The target is bacterial phosphopantetheine adenylyltransferase, an enzyme of coenzyme A biosynthesis. The site is a surface of helices and loops where exposed hydrophobic side chains lie among charged ones, and the binder is a nanobody.

Target sequence: MKKIGVYPGTFDPPTNGHIDVALRASHFFDKLIIGIGKNPGKDTLFSPDERREMLEEIFKDHKNIEIRPFQNLLIHFVKECGAMALVRGLRAVSDFEYELQLASFNYHLDDSIETVFFMAREENLFVSSSMIREIAQFGGDVSDRVPGAVWKKLRSRFPVKK

Starting nanobody: QVQLQESGGGLVQPGGSLRLSCAASGFTEHSAYSYWVRQAPEKGLEWVSVIDDRIGKAYYADSVKGRFTVSRDNAKNTLYLQMNSLKPEDAAQYYCAKLLETGNGKTKMVRGQGTQVTVSS

Predicted structure:
């Protein structure tokens, strides 16, 4: 049986923490699908297409990792992907009660889908997309916290001040 | 409204010390991380330090390791930055910032108005 996992998120922008979770999770599945949530009317720094482009470049040499934007309900997207597992990253800022409630709700809807958590590595615990956006918007250099494809987009949007 | 008020900046000679404070008020959200960041004139915003508000573990930028220490007083809802062995390149507007948990896995970043640190020979 082909083992497919889905790792959903906004990824605005993707961070080294997101990449770490995706790579670690990919070892447990025949395919990992990274789902980019399309949230019309939400204020995002990058469009869904820009976020897809960054992630596709980052994972271009990983044949078992696929990037798919989605807008429908997460559980329906997971079913459309034929996935058996929903992958989530946990950091200190994670709302554990929310994550537990979401996992329980998804399992109630379809008990063939498990939620799998990956704990952030120490070096990624405090790195959030919000911190990255804040520093970059004010001319800061975050190149050590994000993948090169992400840094390229950030630098183009916000020139570095030295 | 969320308010972060920095204080303790001033003029100091190279090698001197300052202690910055950041008093927080006006929010009910749980703070996950508290940051110190700085910005010199015509320069980009630079991360200085972070403390995990739940467990008290701190991390520092390489440029300040061994010279700066972040601490907090949860009873006073106040974040501190002890700056020792100050160098001219440390001169900047210093801001505290907090990453707040707003529920449903969402967060928001808030930043204060800052306090000026000047290091002159």
């Amino acid at each position: 049986m082909k083992k497919i996992g889905v790792y959903p998120g906004t990824f605005d922008p993707p961070t080294n923490g997101h990449i770490d979770v995706a790579l670690r999770a990919s070892h447990f599945f025949d395919k990992l699908i990274i789902g980019i949530g399309k949230n019309p009317g939400k204020d995002t720094l990058f469009s869904p297409d820009e976020r897809r482009e960054m992630l596709e470049e980052i994972f271009k040499d990983h044949k078992n990792i696929e990037i798919r934007p989605f807008q429908n309900l997460l559980i329906h997207f997971v079913k459309e992907c034929g996935a058996m597992a929903l992958v989530r990253g946990l950091r200190a800022v994670s709302d554990f009660e929310y994550e537990l409630q979401l996992a329980s709700f998804n399992y109630h809807l379809d008990d063939s889908i498990e939620t799998v958590f990956f704990m952030a590595r120490e070096e990624n615990l405090f790195v959030s997309s919000s911190m990255i956006r804040e520093i970059a918007q004010f001319g800061g250099d975050v190149s050590d916290r994000v993948p090169g494809a992400v840094w390229k987009k950030l630098r183009s949007r916000f020139p570095v001040k030295k | 409204q969320v308010q972060l008020q920095e204080s303790g900046g001033g003029l100091v000679q190279p090698g001197g010390s300052l202690r910055l404070s950041c008093a927080a008020s006006g929010f009910t959200e749980h703070s996950a991380y508290s940051y110190w960041v700085r910005q010199a004139p015509e320069k980009g915003l630079e991360w200085v330090s972070v403390i995990d508000d739940r467990i008290g573990k701190a991390y520092y930028a390489d440029s300040v390791k061994g010279r700066f220490t972040v601490s907090r007083d949860n009873a006073k809802n106040t974040l501190y930055l002890q700056m020792n062995s100050l160098k001219p390149e440390d001169a900047a507007q210093y801001y505290c910032a907090k990453l707040l948990e707003t529920g449903n896995g969402k967060t928001k970043m808030v930043r204060g108005q800052g306090t000026q640190v000047t290091v002159s020979s």

Residues are numbered sequentially along each chain, not by an antibody scheme. At the start, the nanobody's framework and its three binding loops, CDR1 to CDR3, meet the target mainly at A92 to Y98 and E122 to F138. Every structure and effect on binding here is a computed estimate, plausible perhaps, but never measured.

## Y33R and G103S

Y33 in CDR1 rests against target V93, L125 and F126 and hydrogen-bonds to the L125 backbone, while G103 in CDR3 grazes target D95. What happens to binding with Y33R and G103S?

It likely drops sharply, and no reliable bound arrangement emerges. Arginine may suit that hydrophobic patch poorly, or serine may restrict a bend that needs glycine.

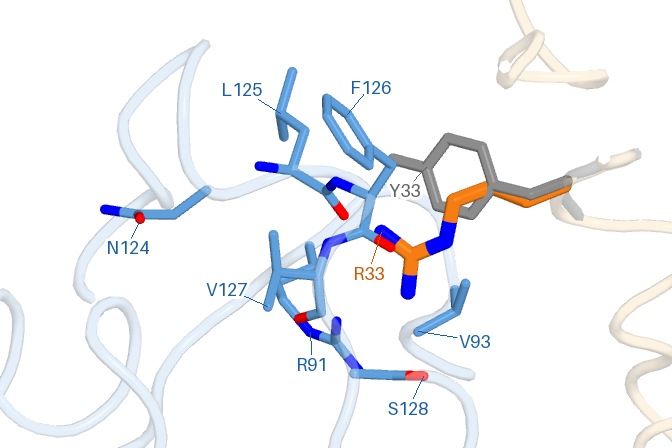
Y33R overlaid on the earlier pose, with the old side chain gray, the new one orange and target residues, including V93, L125 and F126, blue. In every panel, a dashed line is a polar contact in that particular model; the text goes by what most predictions agree on, which may be fewer bonds.

## N104V

N104 in CDR3 leans on target Y98. How does N104V affect recognition of the target?

Recognition is predicted to improve, making this the best design so far. Valine still lies against Y98, the binder's G105 backbone gains a hydrogen bond to that tyrosine, and framework W47 reaches target M131. A small nonpolar side chain probably suits the aromatic ring better than an amide does.

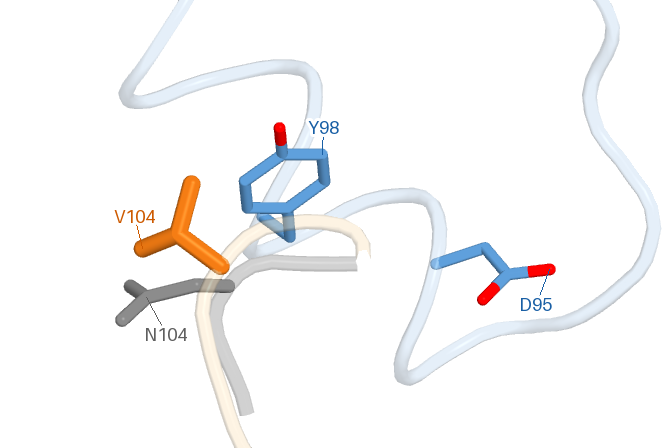
N104V beside target D95 and Y98.

## Y35E, V50K and R54F

Y35 in CDR1 hydrogen-bonds to the target's F126 backbone and touches M131. In CDR2, V50 meets target F126 and R54 meets target S94. Do Y35E, V50K and R54F help or harm?

They are predicted to harm binding badly, leaving no convincing complex. Placing charges beside the target's nonpolar F126 and M131 is a likely cause, though the three effects cannot be separated.

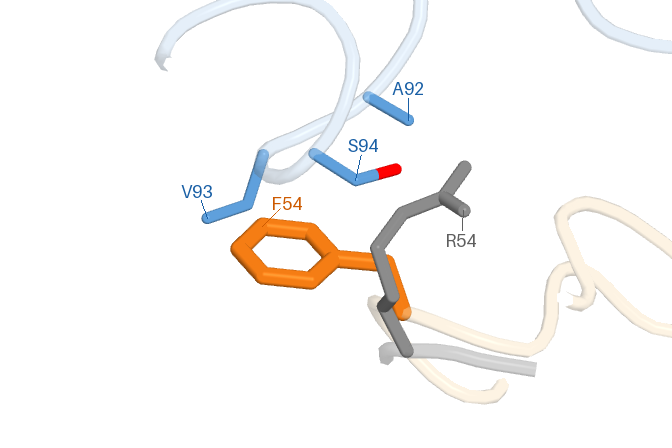
R54F overlaid on the earlier pose, near target A92, V93 and S94.

## Y33G, D52I and L99T

Y33 still bonds to the target's L125 backbone and touches F126. D52 in CDR2 has no lasting contact, and L99 in CDR3 skims target S128 and S130. Where does binding go with Y33G, D52I and L99T?

It likely goes up, and all three replacements are carried forward. Glycine gives up the tyrosine's contacts, I52 settles against target A92, and T99 keeps the same light touch. The new hydrophobic contact may outweigh the loss, but no single replacement can take the credit.

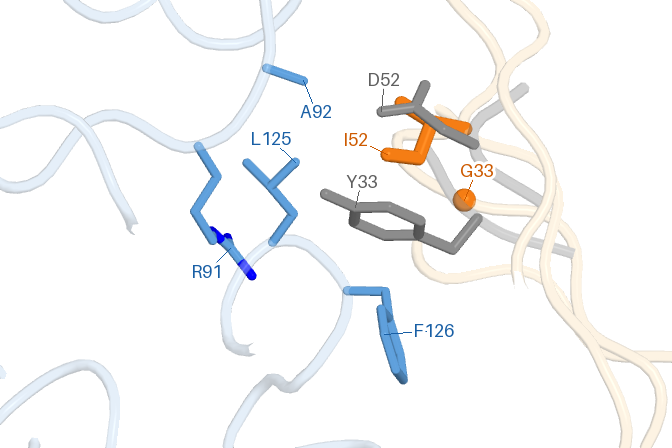
Y33G and D52I with target R91, A92, L125 and F126.

## T99S

The binder's T99 only brushes target S128 and S130. What does T99S, which removes one methyl group, do to recognition?

Predicted recognition suffers greatly, and the nanobody cannot be placed with confidence. Such faint contacts do not explain this. Perhaps threonine's branch helps hold CDR3 in shape.

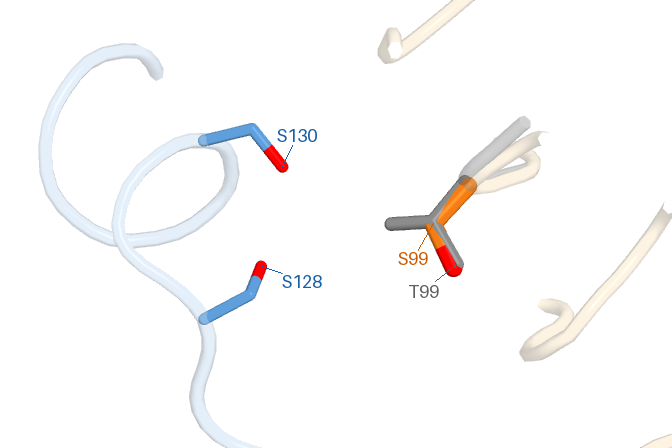
T99S overlaid on the earlier pose, beside target S128 and S130.

## V104F

V104 now nestles against target Y98 and L102, and its backbone hydrogen-bonds to Y98. Is V104F a help or a harm?

A large harm is predicted. Phenylalanine loses those contacts and merely grazes target R88, although binder E101 picks up target S94. The ring is probably too big for the space valine occupies.

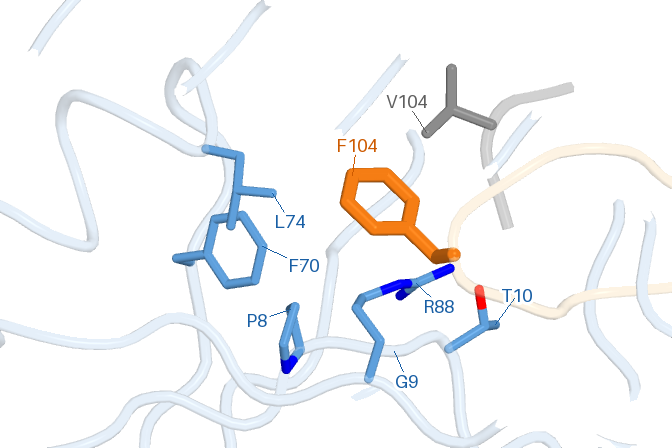
V104F, with the old binder overlaid on the new pose, near target P8, G9, T10 and R88.

## Y35W

Binder Y35 retains its hydrogen bond to the target's F126 backbone and its contact with M131. What becomes of binding in the Y35W mutant?

It likely falls steeply, with no dependable pose. Tryptophan is aromatic too, but it is bulkier and lacks the hydroxyl, so it presumably cannot reproduce the tyrosine's fit.

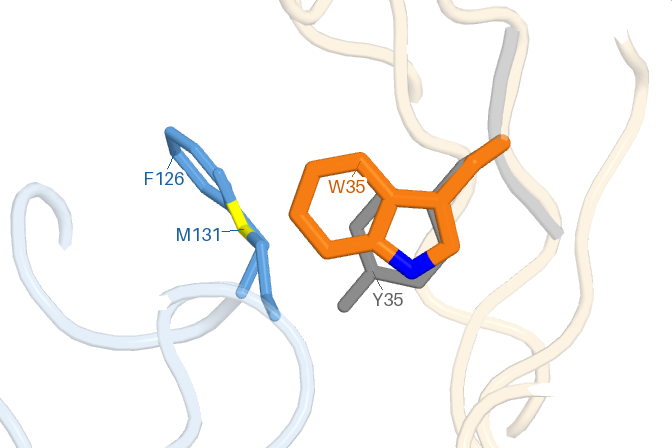
Y35W overlaid on the earlier pose, with target F126 and M131.

## V104G and M109T

In CDR3, V104 sits against target Y98 and L102, and M109 lies along target M131 and E134. How does recognition respond to V104G and M109T?

It is expected to suffer. G104 keeps only the backbone hydrogen bond to Y98, and T109 trades the methionine's contacts for a hydrogen bond to target S130. Binder K57 gains contact with target E122, and binder E101 forms a salt bridge with target R91. These gains apparently do not repay the lost nonpolar packing.

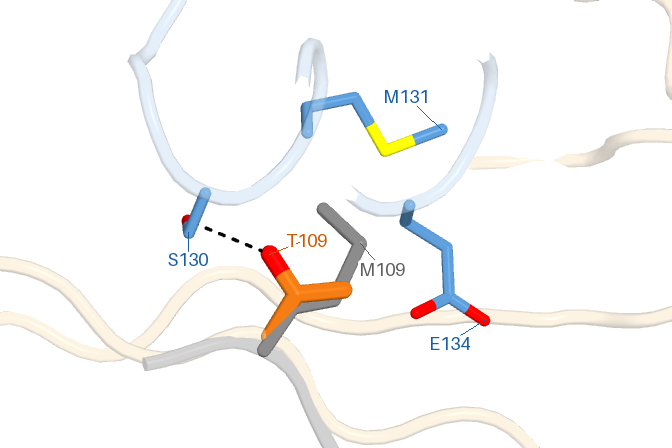
M109T beside target S130, M131 and E134.

## V50Y and M109Q

Binder V50 touches target F126, while M109 covers target M131 and E134. Do V50Y and M109Q help binding or hurt it?

They hurt it severely in the prediction. Y50 finds no steady partner, Q109 scarcely reaches E134, and binder Y35 loses its hold on both F126 and M131. Polar glutamine may be a poor substitute for methionine here, though the pair leaves the blame uncertain.

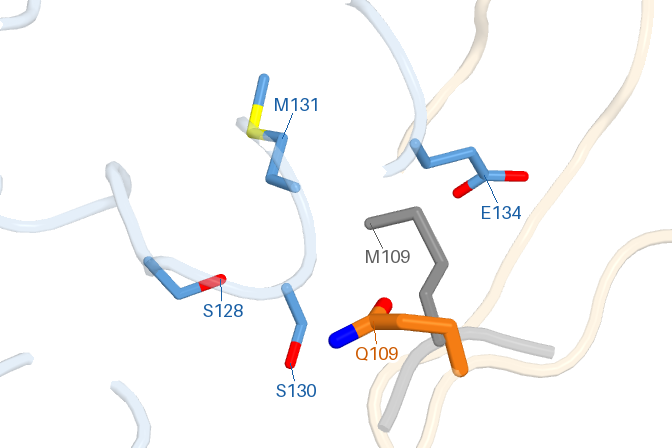
M109Q with target S128, S130, M131 and E134.

## R54I and K57L

In CDR2, R54 lightly touches target S94 and E97, and K57 just reaches target E122. What happens to binding with R54I and K57L?

It likely goes down. Neither new side chain keeps a contact, although the binder's T107 backbone gains a hydrogen bond to target R133. The positive charges may have offered a loose attraction to the nearby glutamates.

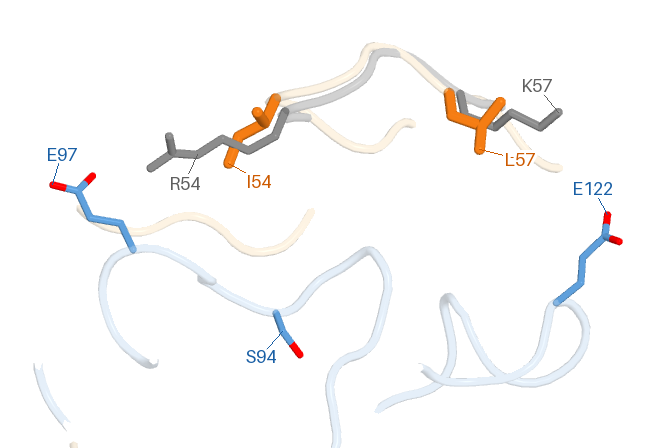
R54I and K57L near target S94, E97 and E122.

## Y35R

Binder Y35 presents its hydroxyl to the target's F126 backbone and rests on M131. How well is the target recognised after Y35R?

Far less well, by prediction, and no trustworthy complex forms. Arginine can donate hydrogen bonds, but a flexible, charged chain probably cannot stand in for a rigid ring beside methionine.

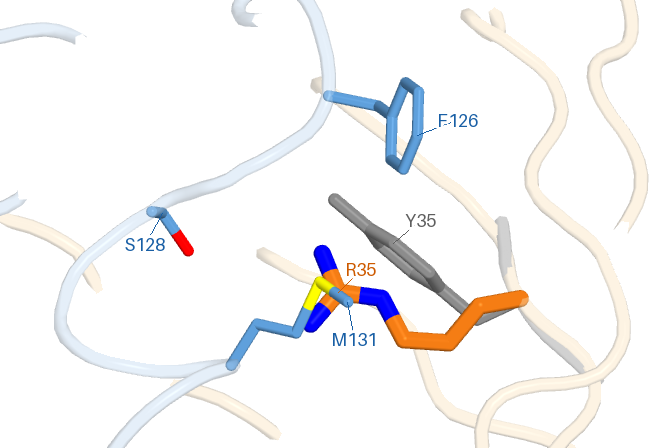
Y35R overlaid on the earlier pose, with target F126, S128 and M131.

## V50Y and K106H

Binder V50 rests on target F126, and K106 in CDR3 has no stable contact. Does pairing V50Y with K106H help or harm?

It is predicted to help, and this mutant becomes the best design so far. Y50 lies against F126, as Y35 now does too, and H106 meets target T10 and K42. The backbones of binder T102 and T107 gain hydrogen bonds to target K42 and R133, respectively.

Fuller aromatic enclosure of F126 and a wider CDR3 footprint may both contribute. Since Y50 fits here, its earlier failure probably owes something to M109Q.

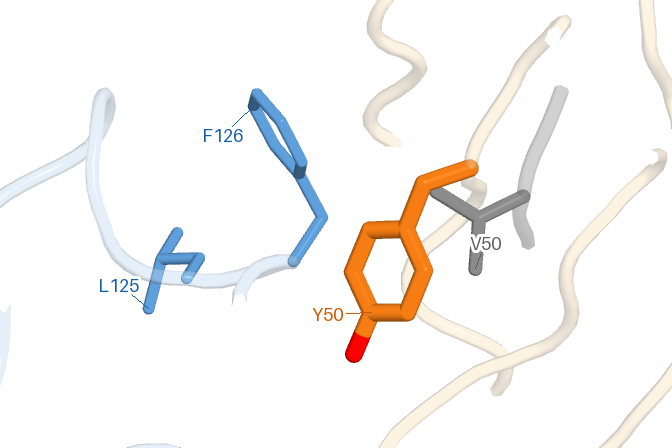
V50Y beside target L125 and F126.

## A32S, Y50V and R54Y

A32 in CDR1 touches target A92, Y50 touches target F126, and R54 now has no steady partner. Which way does binding move with A32S, Y50V and R54Y?

It likely moves down. S32 only grazes target R91, V50 still meets F126, and Y54 gains target A92 and V93. Binder Y35 stops packing against F126, and E101 loses target Y98. Looser packing around F126 is a plausible cause, though the other replacements may share in it.

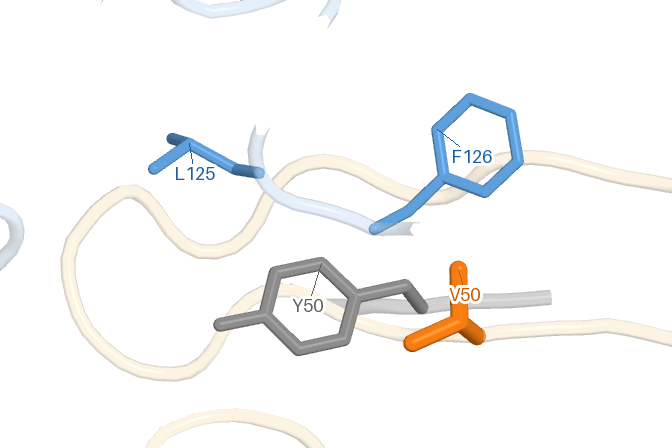
Y50V with target L125 and F126.

## A32W and G103F

Binder A32 sits against target A92, and G103 brushes target Y98. What is the effect of A32W and G103F on recognition?

It is expected to suffer heavily, with no credible bound position. Tryptophan may crowd the target, or phenylalanine may distort the CDR3 turn.

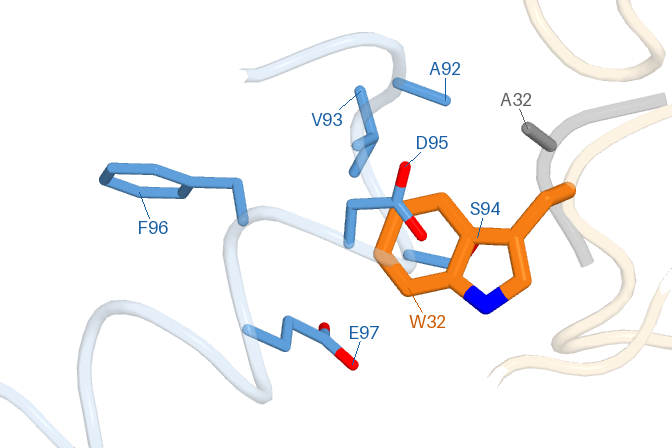
A32W overlaid on the earlier pose, alongside target A92 through E97.

## H30R and Y50V

H30 in CDR1 touches and hydrogen-bonds to target E97, while Y50 lies against target F126. Are H30R and Y50V helpful or harmful?

Harmful, according to the prediction. R30 forms salt bridges with target D95 and E97, and V50 keeps contact with F126, but Y35 again loses its packing there. That recurring loss suggests Y50 supports its aromatic neighbour, and the new salt bridges may be too exposed to compensate.

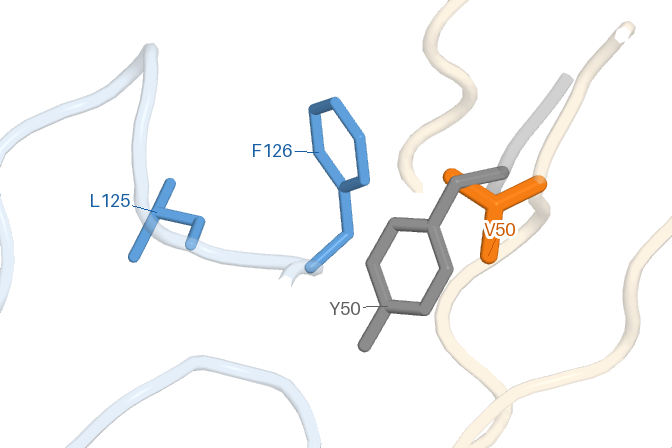
Y50V next to target L125 and F126.

## What the target wants

The best design overall carries Y33G, V50Y, D52I, L99T, N104V and K106H. It is predicted to bind far better than the start, with a confidently modelled interface.

Its sequence: QVQLQESGGGLVQPGGSLRLSCAASGFTEHSAGSYWVRQAPEKGLEWVSYIIDRIGKAYYADSVKGRFTVSRDNAKNTLYLQMNSLKPEDAAQYYCAKTLETGVGHTKMVRGQGTQVTVSS

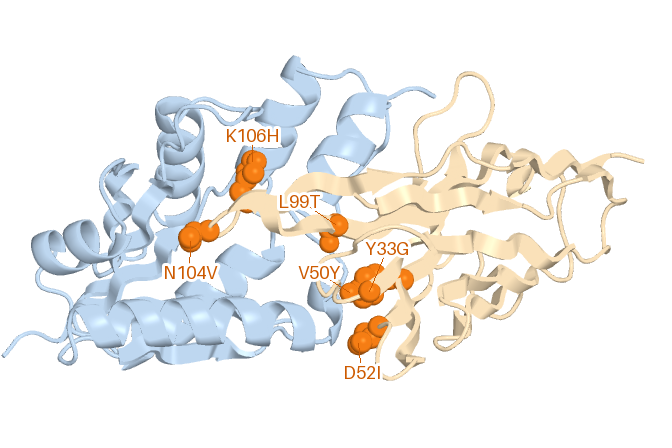
The whole final complex, with the target pale blue, the binder pale orange and side chains that differ from the start as orange spheres.

The predictions favor an aromatic cluster around target F126, made of binder Y35, W47, Y50 and Y59. The clearest case is Y35, which combines packing with a hydrogen bond to the target backbone and tolerates neither tryptophan nor arginine. Nearby, methionine at binder position 109 covers target M131 and E134, and both mutants with a polar residue there fare worse.

In CDR3, they favor compact, nonpolar valine at 104 against target L102, and threonine over serine at 99. H106, like G33 and I52 in the other loops, is supported only in combination. At the edges, binder H30 bonds to target E97, framework Q39 and L45 hold the target's F138 backbone, and R111 pairs with target E134, although the framework is never varied.

The predictions discourage new charges beside target F126 and M131, a large ring at binder position 104 and, more tentatively, replacing binder A32 or G103. They also warn against accepting a new hydrogen bond or salt bridge at the cost of well-fitted hydrophobic packing.